Shaping a minibinder against a phasin family protein

The surface that the binder covers is mostly helical. It mixes phenylalanine and leucine side chains with small, polar and charged ones, along two stretches of helix joined by a short loop. It belongs to a phasin family protein from Gammaproteobacteria, and the sequence used here may be one domain of that protein. The structures and binding outcomes that follow are all computed predictions rather than measured results.

Target: MNDTMMQPLESMKAMLNMQADALSKTVEAQQKAGEAFTEFFRTEASKAQSLKSPEEFLEFNVSSCQKLFELLKSQGEVFNSVAEETREAVMKMYTPASK

Starting design: SEEVEEDMRIIVLIYQRLAELAEQIEEYQKKIASSDEDDDDEGEEAAAIIPFPIRQMVALLVLLPRLVRRIAAAVAEEESS

In silico complex, binder last:
Amino acid sequence: MNDTMMQPLESMKAMLNMQADALSKTVEAQQKAGEAFTEFFRTEASKAQSLKSPEEFLEFNVSSCQKLFELLKSQGEVFNSVAEETREAVMKMYTPASK
Amino acid sequence: SEEVEEDMRIIVLIYQRLAELAEQIEEYQKKIASSDEDDDDEGEEAAAIIPFPIRQMVALLVLLPRLVRRIAAAVAEEESS
């Protein structure tokens, strides 16, 4: 019921907040990361335009967060802890709503 | 279902806006990187402006879970039929 969806959404919110924090640190810490983030969000926006069903959107959001995790790791070790928190939040987002 | 379609359209717009904001931050980063501290105030002004697009990105990223939650609820209702 309502509890069934609360955990995934809270993890998604936490993960999105960590994405925003990671972007702020990128602006302050690594200049070359800005180009990568621009390309990432442009690509995800293009993919989102092609989606047709709500199930695809749910899967898209999980996939997008996983790609952001990998992008953070590829940009250097300074974002490694943030990347691990993002991965953990994605895992919690898929926590079953079974009870 | 039309409410879900509206939420899906809004998500697309959010990602498009995020790309625009990231592009703005990248432009400001280039001004900071290319400015020598001896030569101008342009790097300092760019650094002062960067928090505004970051704040907009954070606001959009907070909106996403609300839309995702509504879509997930609608999908769960259809699966129960």

The starting design is a helical minibinder of 81 residues that cannot be placed on the target with confidence. Each candidate is made from the working design, the best so far, and compared with it.

The first candidate combines Ala19Thr in the binder's first helix with Arg69Phe in its second, and it ranks lower. One mutation adds a branched polar side chain, and the other trades a positive charge for an aromatic ring. Neither design has a reliable placement, so contacts cannot explain the result.

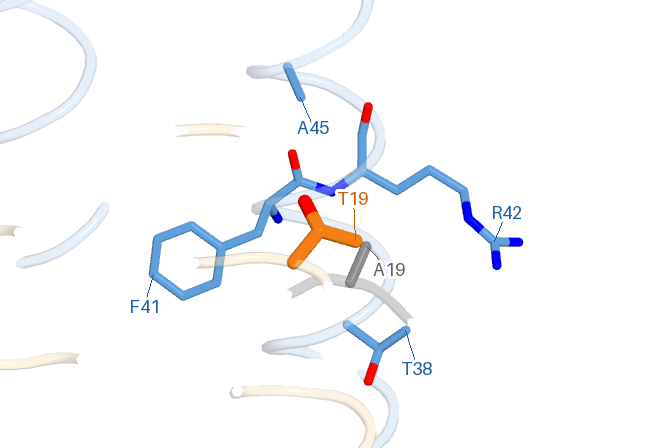
Ala19Thr, with the old side chain in gray, the new one in orange, and target residues Thr38, Phe41, Arg42 and Ala45 in blue. The close-ups each come from a single predicted structure, whose polar contacts are dashed; a bond that most other predictions lack is treated as absent in the text.

Val58Ile, in the second helix, leaves the ranking about the same. The slightly longer side chain rests against target Ala20, outside the surface described above, but this brings no clear benefit. The starting sequence remains the working design.

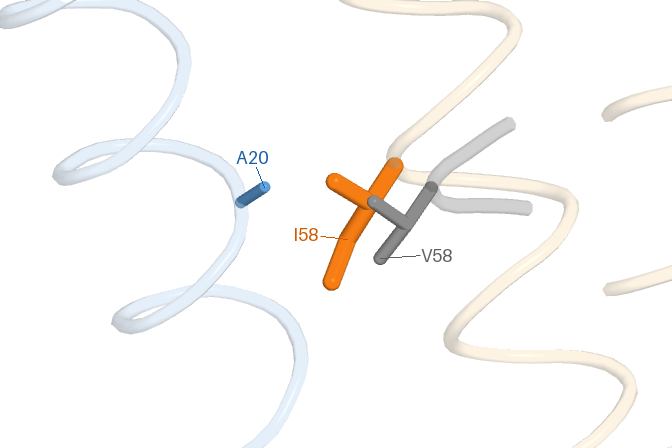
Val58Ile beside target Ala20.

Together, Ala22Ser and Gln29Leu in the first helix are predicted to improve binding. The binder now takes a definite position: its Ser22 hydrogen-bonds with the side chain and backbone of target Thr38, and its Leu29 lies against target Gln30 and Gln31. Either mutation could be responsible, and both are carried forward.

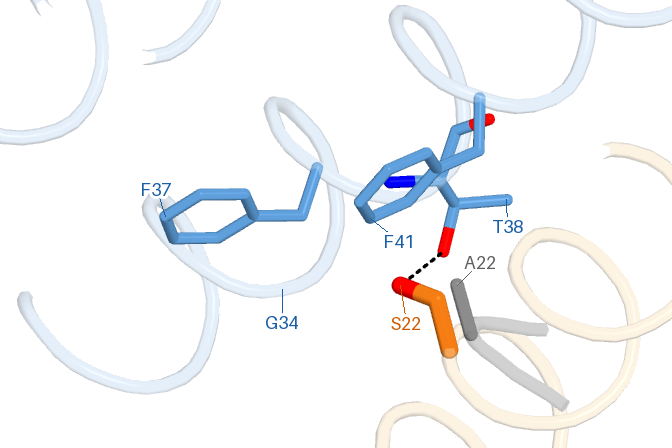
Ala22Ser among target Gly34, Phe37, Thr38 and Phe41.

With Ser22Glu, predicted affinity falls sharply. The serine fits closely against target Thr38, whereas the glutamate version has no dependable position on the target. A long, charged side chain probably cannot be accommodated where the helices come so close.

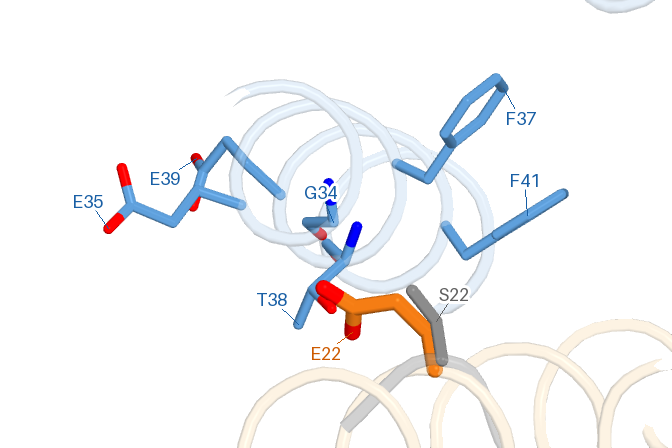
Ser22Glu laid onto the earlier design's pose, near target Gly34, Glu35, Phe37, Thr38 and Phe41.

Leu64Lys, in the second helix, is predicted to stabilize the complex greatly. Leucine only grazes target Asn61, while lysine hydrogen-bonds to it. Binder Tyr15 gives up its own bond to Asn61 and meets target Phe41, and binder Ser22 exchanges one of its bonds to Thr38 for one to the backbone of target Gly34. An amino group on a long stalk seems a better partner for the asparagine amide than a hydrocarbon tip. Lys64 joins the working design.

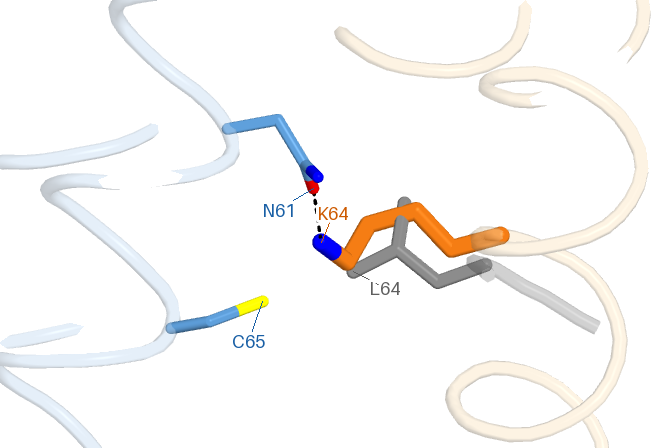
Leu64Lys with target Asn61 and Cys65.

The candidate carrying Met8Lys and Glu23Asp, both in the first helix, ranks far lower. In the working design, Met8 nestles against target Ser53, Pro54 and Phe57, and Glu23 forms a salt bridge with target Arg42. After the mutations, the binder's placement is uncertain. Lysine brings charge to a largely nonpolar patch, and aspartate shortens the reach toward the arginine, but their effects cannot be separated.

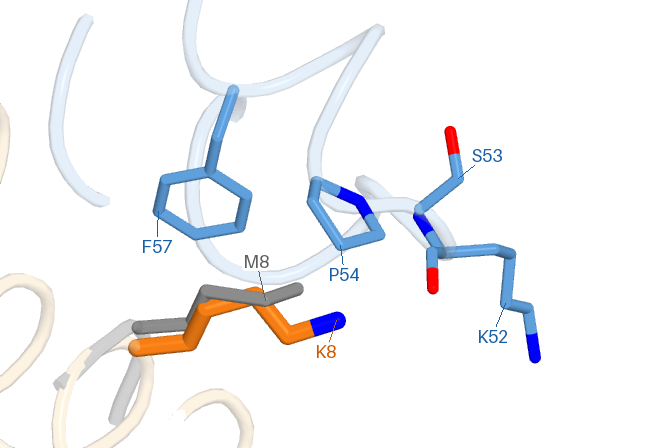
Met8Lys superimposed on the earlier design's pose, with target Lys52, Ser53, Pro54 and Phe57.

Met57Tyr is predicted to impair binding severely. From the second helix, the methionine leans on target Phe41, and with tyrosine no convincing complex emerges. A flexible chain may adapt to the target's ring here in a way that a rigid, bulkier one cannot.

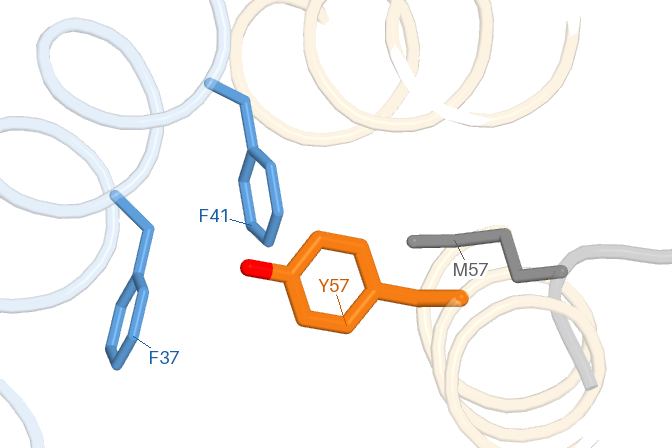
Met57Tyr next to target Phe37 and Phe41.

Pairing Ser22Glu with Ala72Lys makes predicted affinity fall steeply. Binder Ser22 normally bonds to target Gly34 and Thr38, and Ala72, in the second helix, touches target Leu58; the candidate has no trustworthy placement. Since Ser22Glu is already damaging alone, this says little about lysine at position 72.

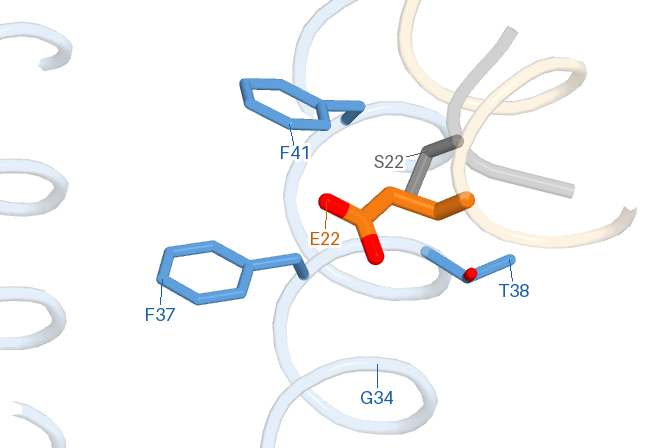
Ser22Glu with target Gly34, Phe37, Thr38 and Phe41.

Glu26Arg, in the first helix, leaves predicted binding essentially unchanged. The glutamate hydrogen-bonds to target Thr38 but sits near the like charge of target Glu35. Arginine keeps the contact with target Gly34 and Glu35 while losing both the repulsion and the bond, and binder Ser22 gains contact with target Phe37. Gains and losses may cancel, and Glu26 stays.

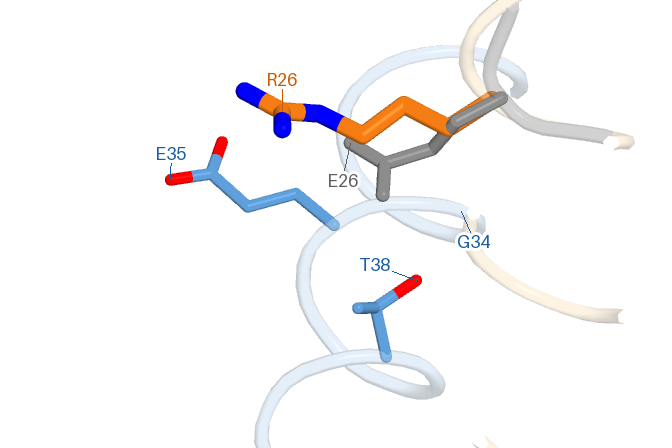
Glu26Arg alongside target Gly34, Glu35 and Thr38.

Val68Ser, in the second helix, is predicted to destabilize the complex markedly. Serine still touches target Asn61, as valine does, and even adds a hydrogen bond to it, while binder Val75 loses contact with target Glu55. The new bond apparently cannot replace valine's nonpolar bulk. A polar group must give up water to enter an interface, so its hydrogen bonds are not always a net gain.

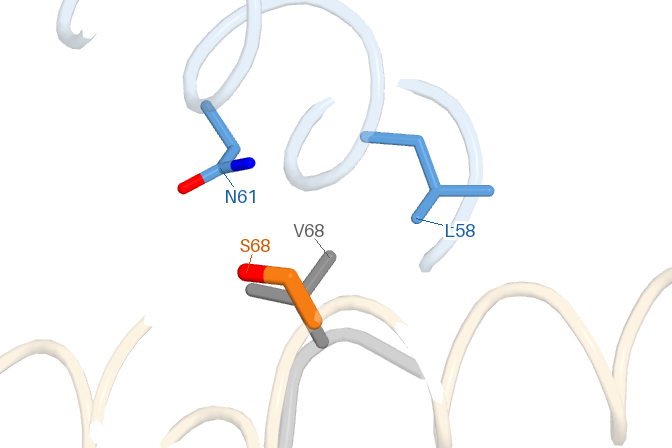
Val68Ser near target Leu58 and Asn61.

Val68Ala ranks far lower than the working design. Valine's fit against target Asn61 gives way to a binder with no settled position. Alanine is nonpolar and favors helices, so the likely problem it shares with serine is that it fills too little space.

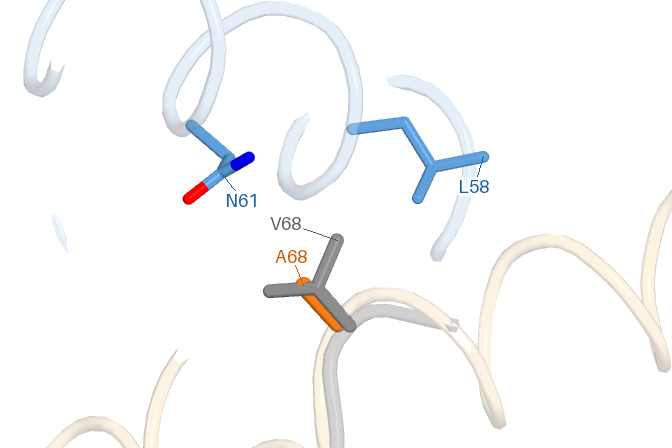
Val68Ala laid onto the earlier design's pose, beside target Leu58 and Asn61.

With Lys64Met, predicted affinity falls a long way. Methionine is long and flexible like lysine, but it merely brushes target Asn61 and makes no hydrogen bond there. Binder Tyr15, Ser22 and Val75 also lose their respective links to target Phe41, Gly34 and Glu55. Taken with the earlier leucine, this suggests that the charged, hydrogen-bonding tip is what matters.

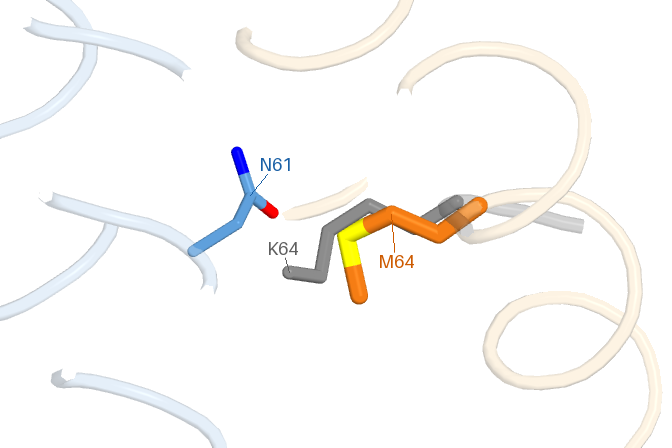
Lys64Met and target Asn61, with the old binder laid onto the new pose.

Leu18Ile, in the first helix, is predicted to impair binding greatly. Both isomers contact target Phe41, but with isoleucine, binder Met57 loses that ring and binder Ser22 loses its bond to target Gly34. Moving the branch closer to the backbone may disturb how neighboring residues fit, even though size and hydrophobicity hardly change.

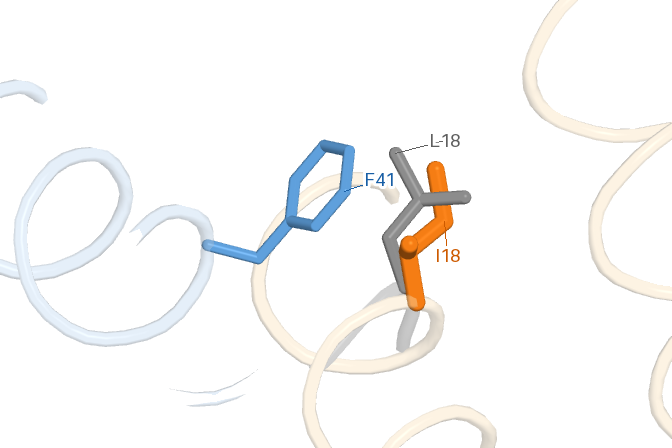
Leu18Ile against target Phe41.

Combining Leu18Ile with its neighbor Ala19Gly gives a candidate that ranks much lower. Both original residues touch target Phe41, Ala19 also meets target Arg42, and the altered binder cannot be placed reliably. Glycine removes a methyl group and tends to loosen helices, but Leu18Ile alone could account for the loss.

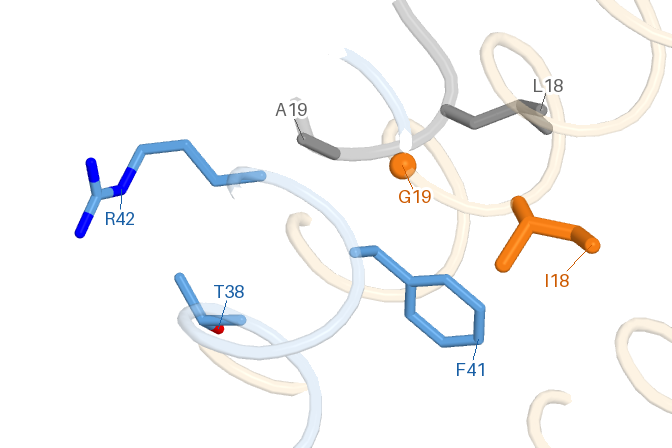
Ala19Gly and Leu18Ile with target Thr38, Phe41 and Arg42.

Ser22Ala and Lys30Phe, both in the first helix, together make little difference to predicted affinity. Alanine gives up the hydroxyl's hydrogen bonds but sits against target Phe37 and Thr38, bonding to the latter through its own backbone. Binder position 30 only skims target Gln31 with either residue, and binder Tyr15 parts from target Phe41. Small size may matter more than the hydroxyl at position 22, although the paired mutation leaves some doubt. Neither is kept.

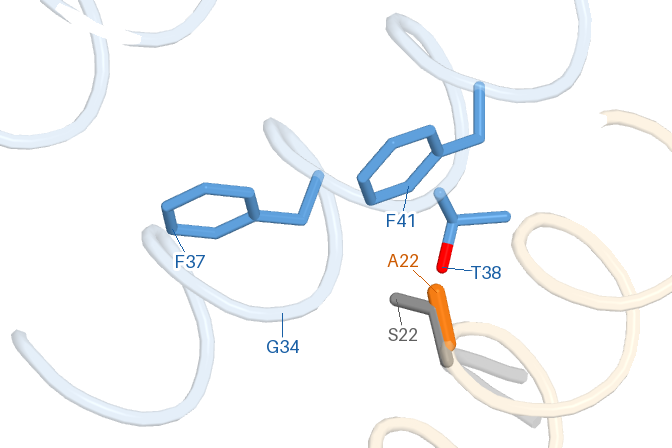
Ser22Ala amid target Gly34, Phe37, Thr38 and Phe41.

Glu26Lys ranks about level with the working design. Lysine turns the repulsion from target Glu35 into a salt bridge but forfeits glutamate's bond to target Thr38. Binder Ser22 also loses its hydrogen bonds to target Gly34 and Thr38 while gaining contact with Phe37. An exposed salt bridge is often worth little, and these losses may offset it. Glu26 is retained.

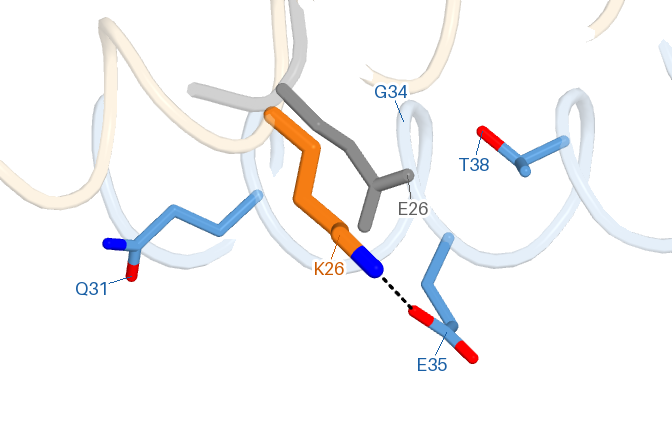
Glu26Lys with target Gln31, Gly34, Glu35 and Thr38.

Leu61Trp, in the second helix, makes predicted affinity rise. Leucine scarcely reaches target Leu68, whereas tryptophan spans target Phe41, Cys65 and Leu68. Binder Tyr15 loses Phe41, and binder Ser22 swaps its bond to target Gly34 for another to Thr38. The broad indole ring probably covers hydrophobic surface that leucine leaves open, and the mutation is carried forward.

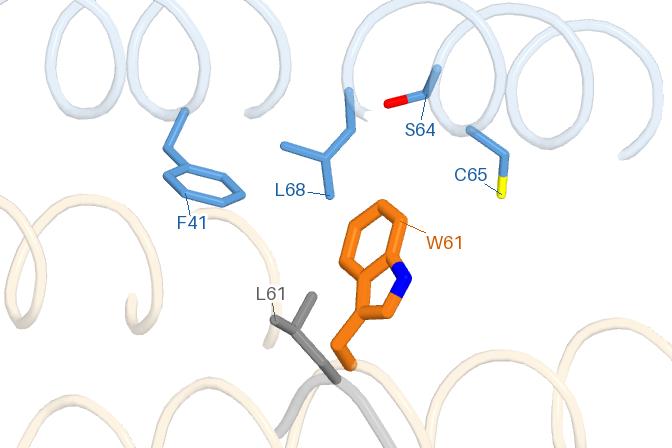
Leu61Trp among target Phe41, Ser64, Cys65 and Leu68.

Met8Gln is predicted to destabilize the complex. Glutamine keeps methionine's contact with target Phe57 but loses those with Ser53 and Pro54. The side chains are similar in length, so the polar amide is probably a poorer match for the proline and phenylalanine rings. Met8 stays.

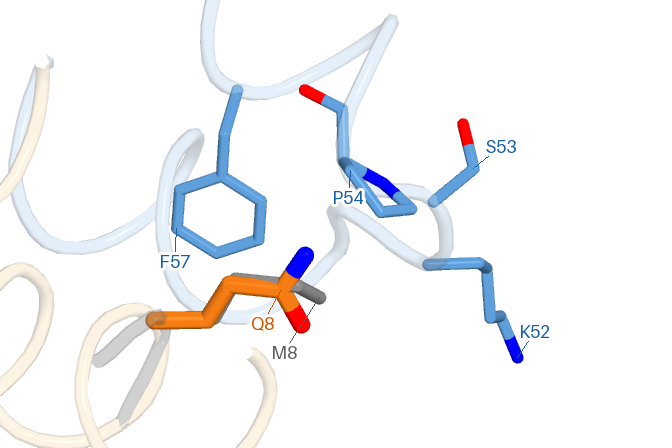
Met8Gln near target Lys52, Ser53, Pro54 and Phe57.

The best design overall carries Ala22Ser, Gln29Leu, Leu61Trp and Leu64Lys. It ranks far higher than the start, and its interface is predicted with confidence.

Final design: SEEVEEDMRIIVLIYQRLAELSEQIEEYLKKIASSDEDDDDEGEEAAAIIPFPIRQMVALWVLKPRLVRRIAAAVAEEESS

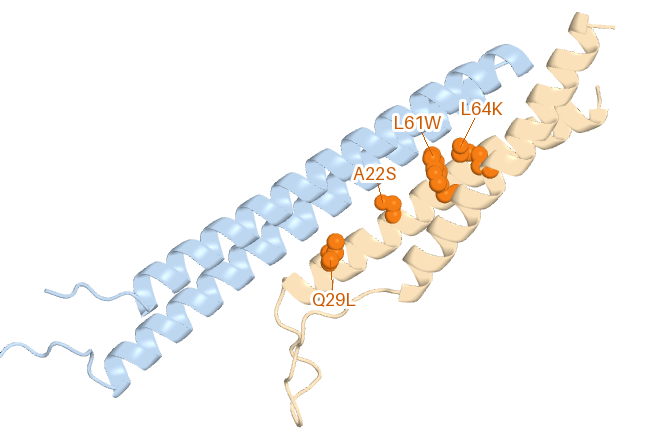
The whole final complex, with the target in pale blue, the binder in pale orange, and side chains that differ from the start as orange spheres.

Against this target, the predictions favor a binder with closely fitted nonpolar side chains in two places. Binder Leu18, Ala19, Met57 and Trp61 gather around target Phe41, with the large ring at position 61 extending to target Cys65 and Leu68. Nearer the target's loop, binder Met8, Ile11 and Val12 cover target Phe57, while binder Ile71, Ala72 and Val75 cover target Leu58. Between these patches, target Asn61 is best served by a hydrogen-bonding lysine at binder position 64 and the bulk of valine at 68.

Opposite target Thr38, the predictions favor a small residue at binder position 22. Binder Glu23 pairs with target Arg42 and binder Leu29 rests on target Gln30, though neither is tested alone, and position 26 accepts either charge. The changes to avoid are glutamate at 22, a polar residue at 8, a smaller one at 68, a nonpolar one at 64, and isoleucine at 18 or tyrosine at 57, where shape appears to matter as much as hydrophobicity.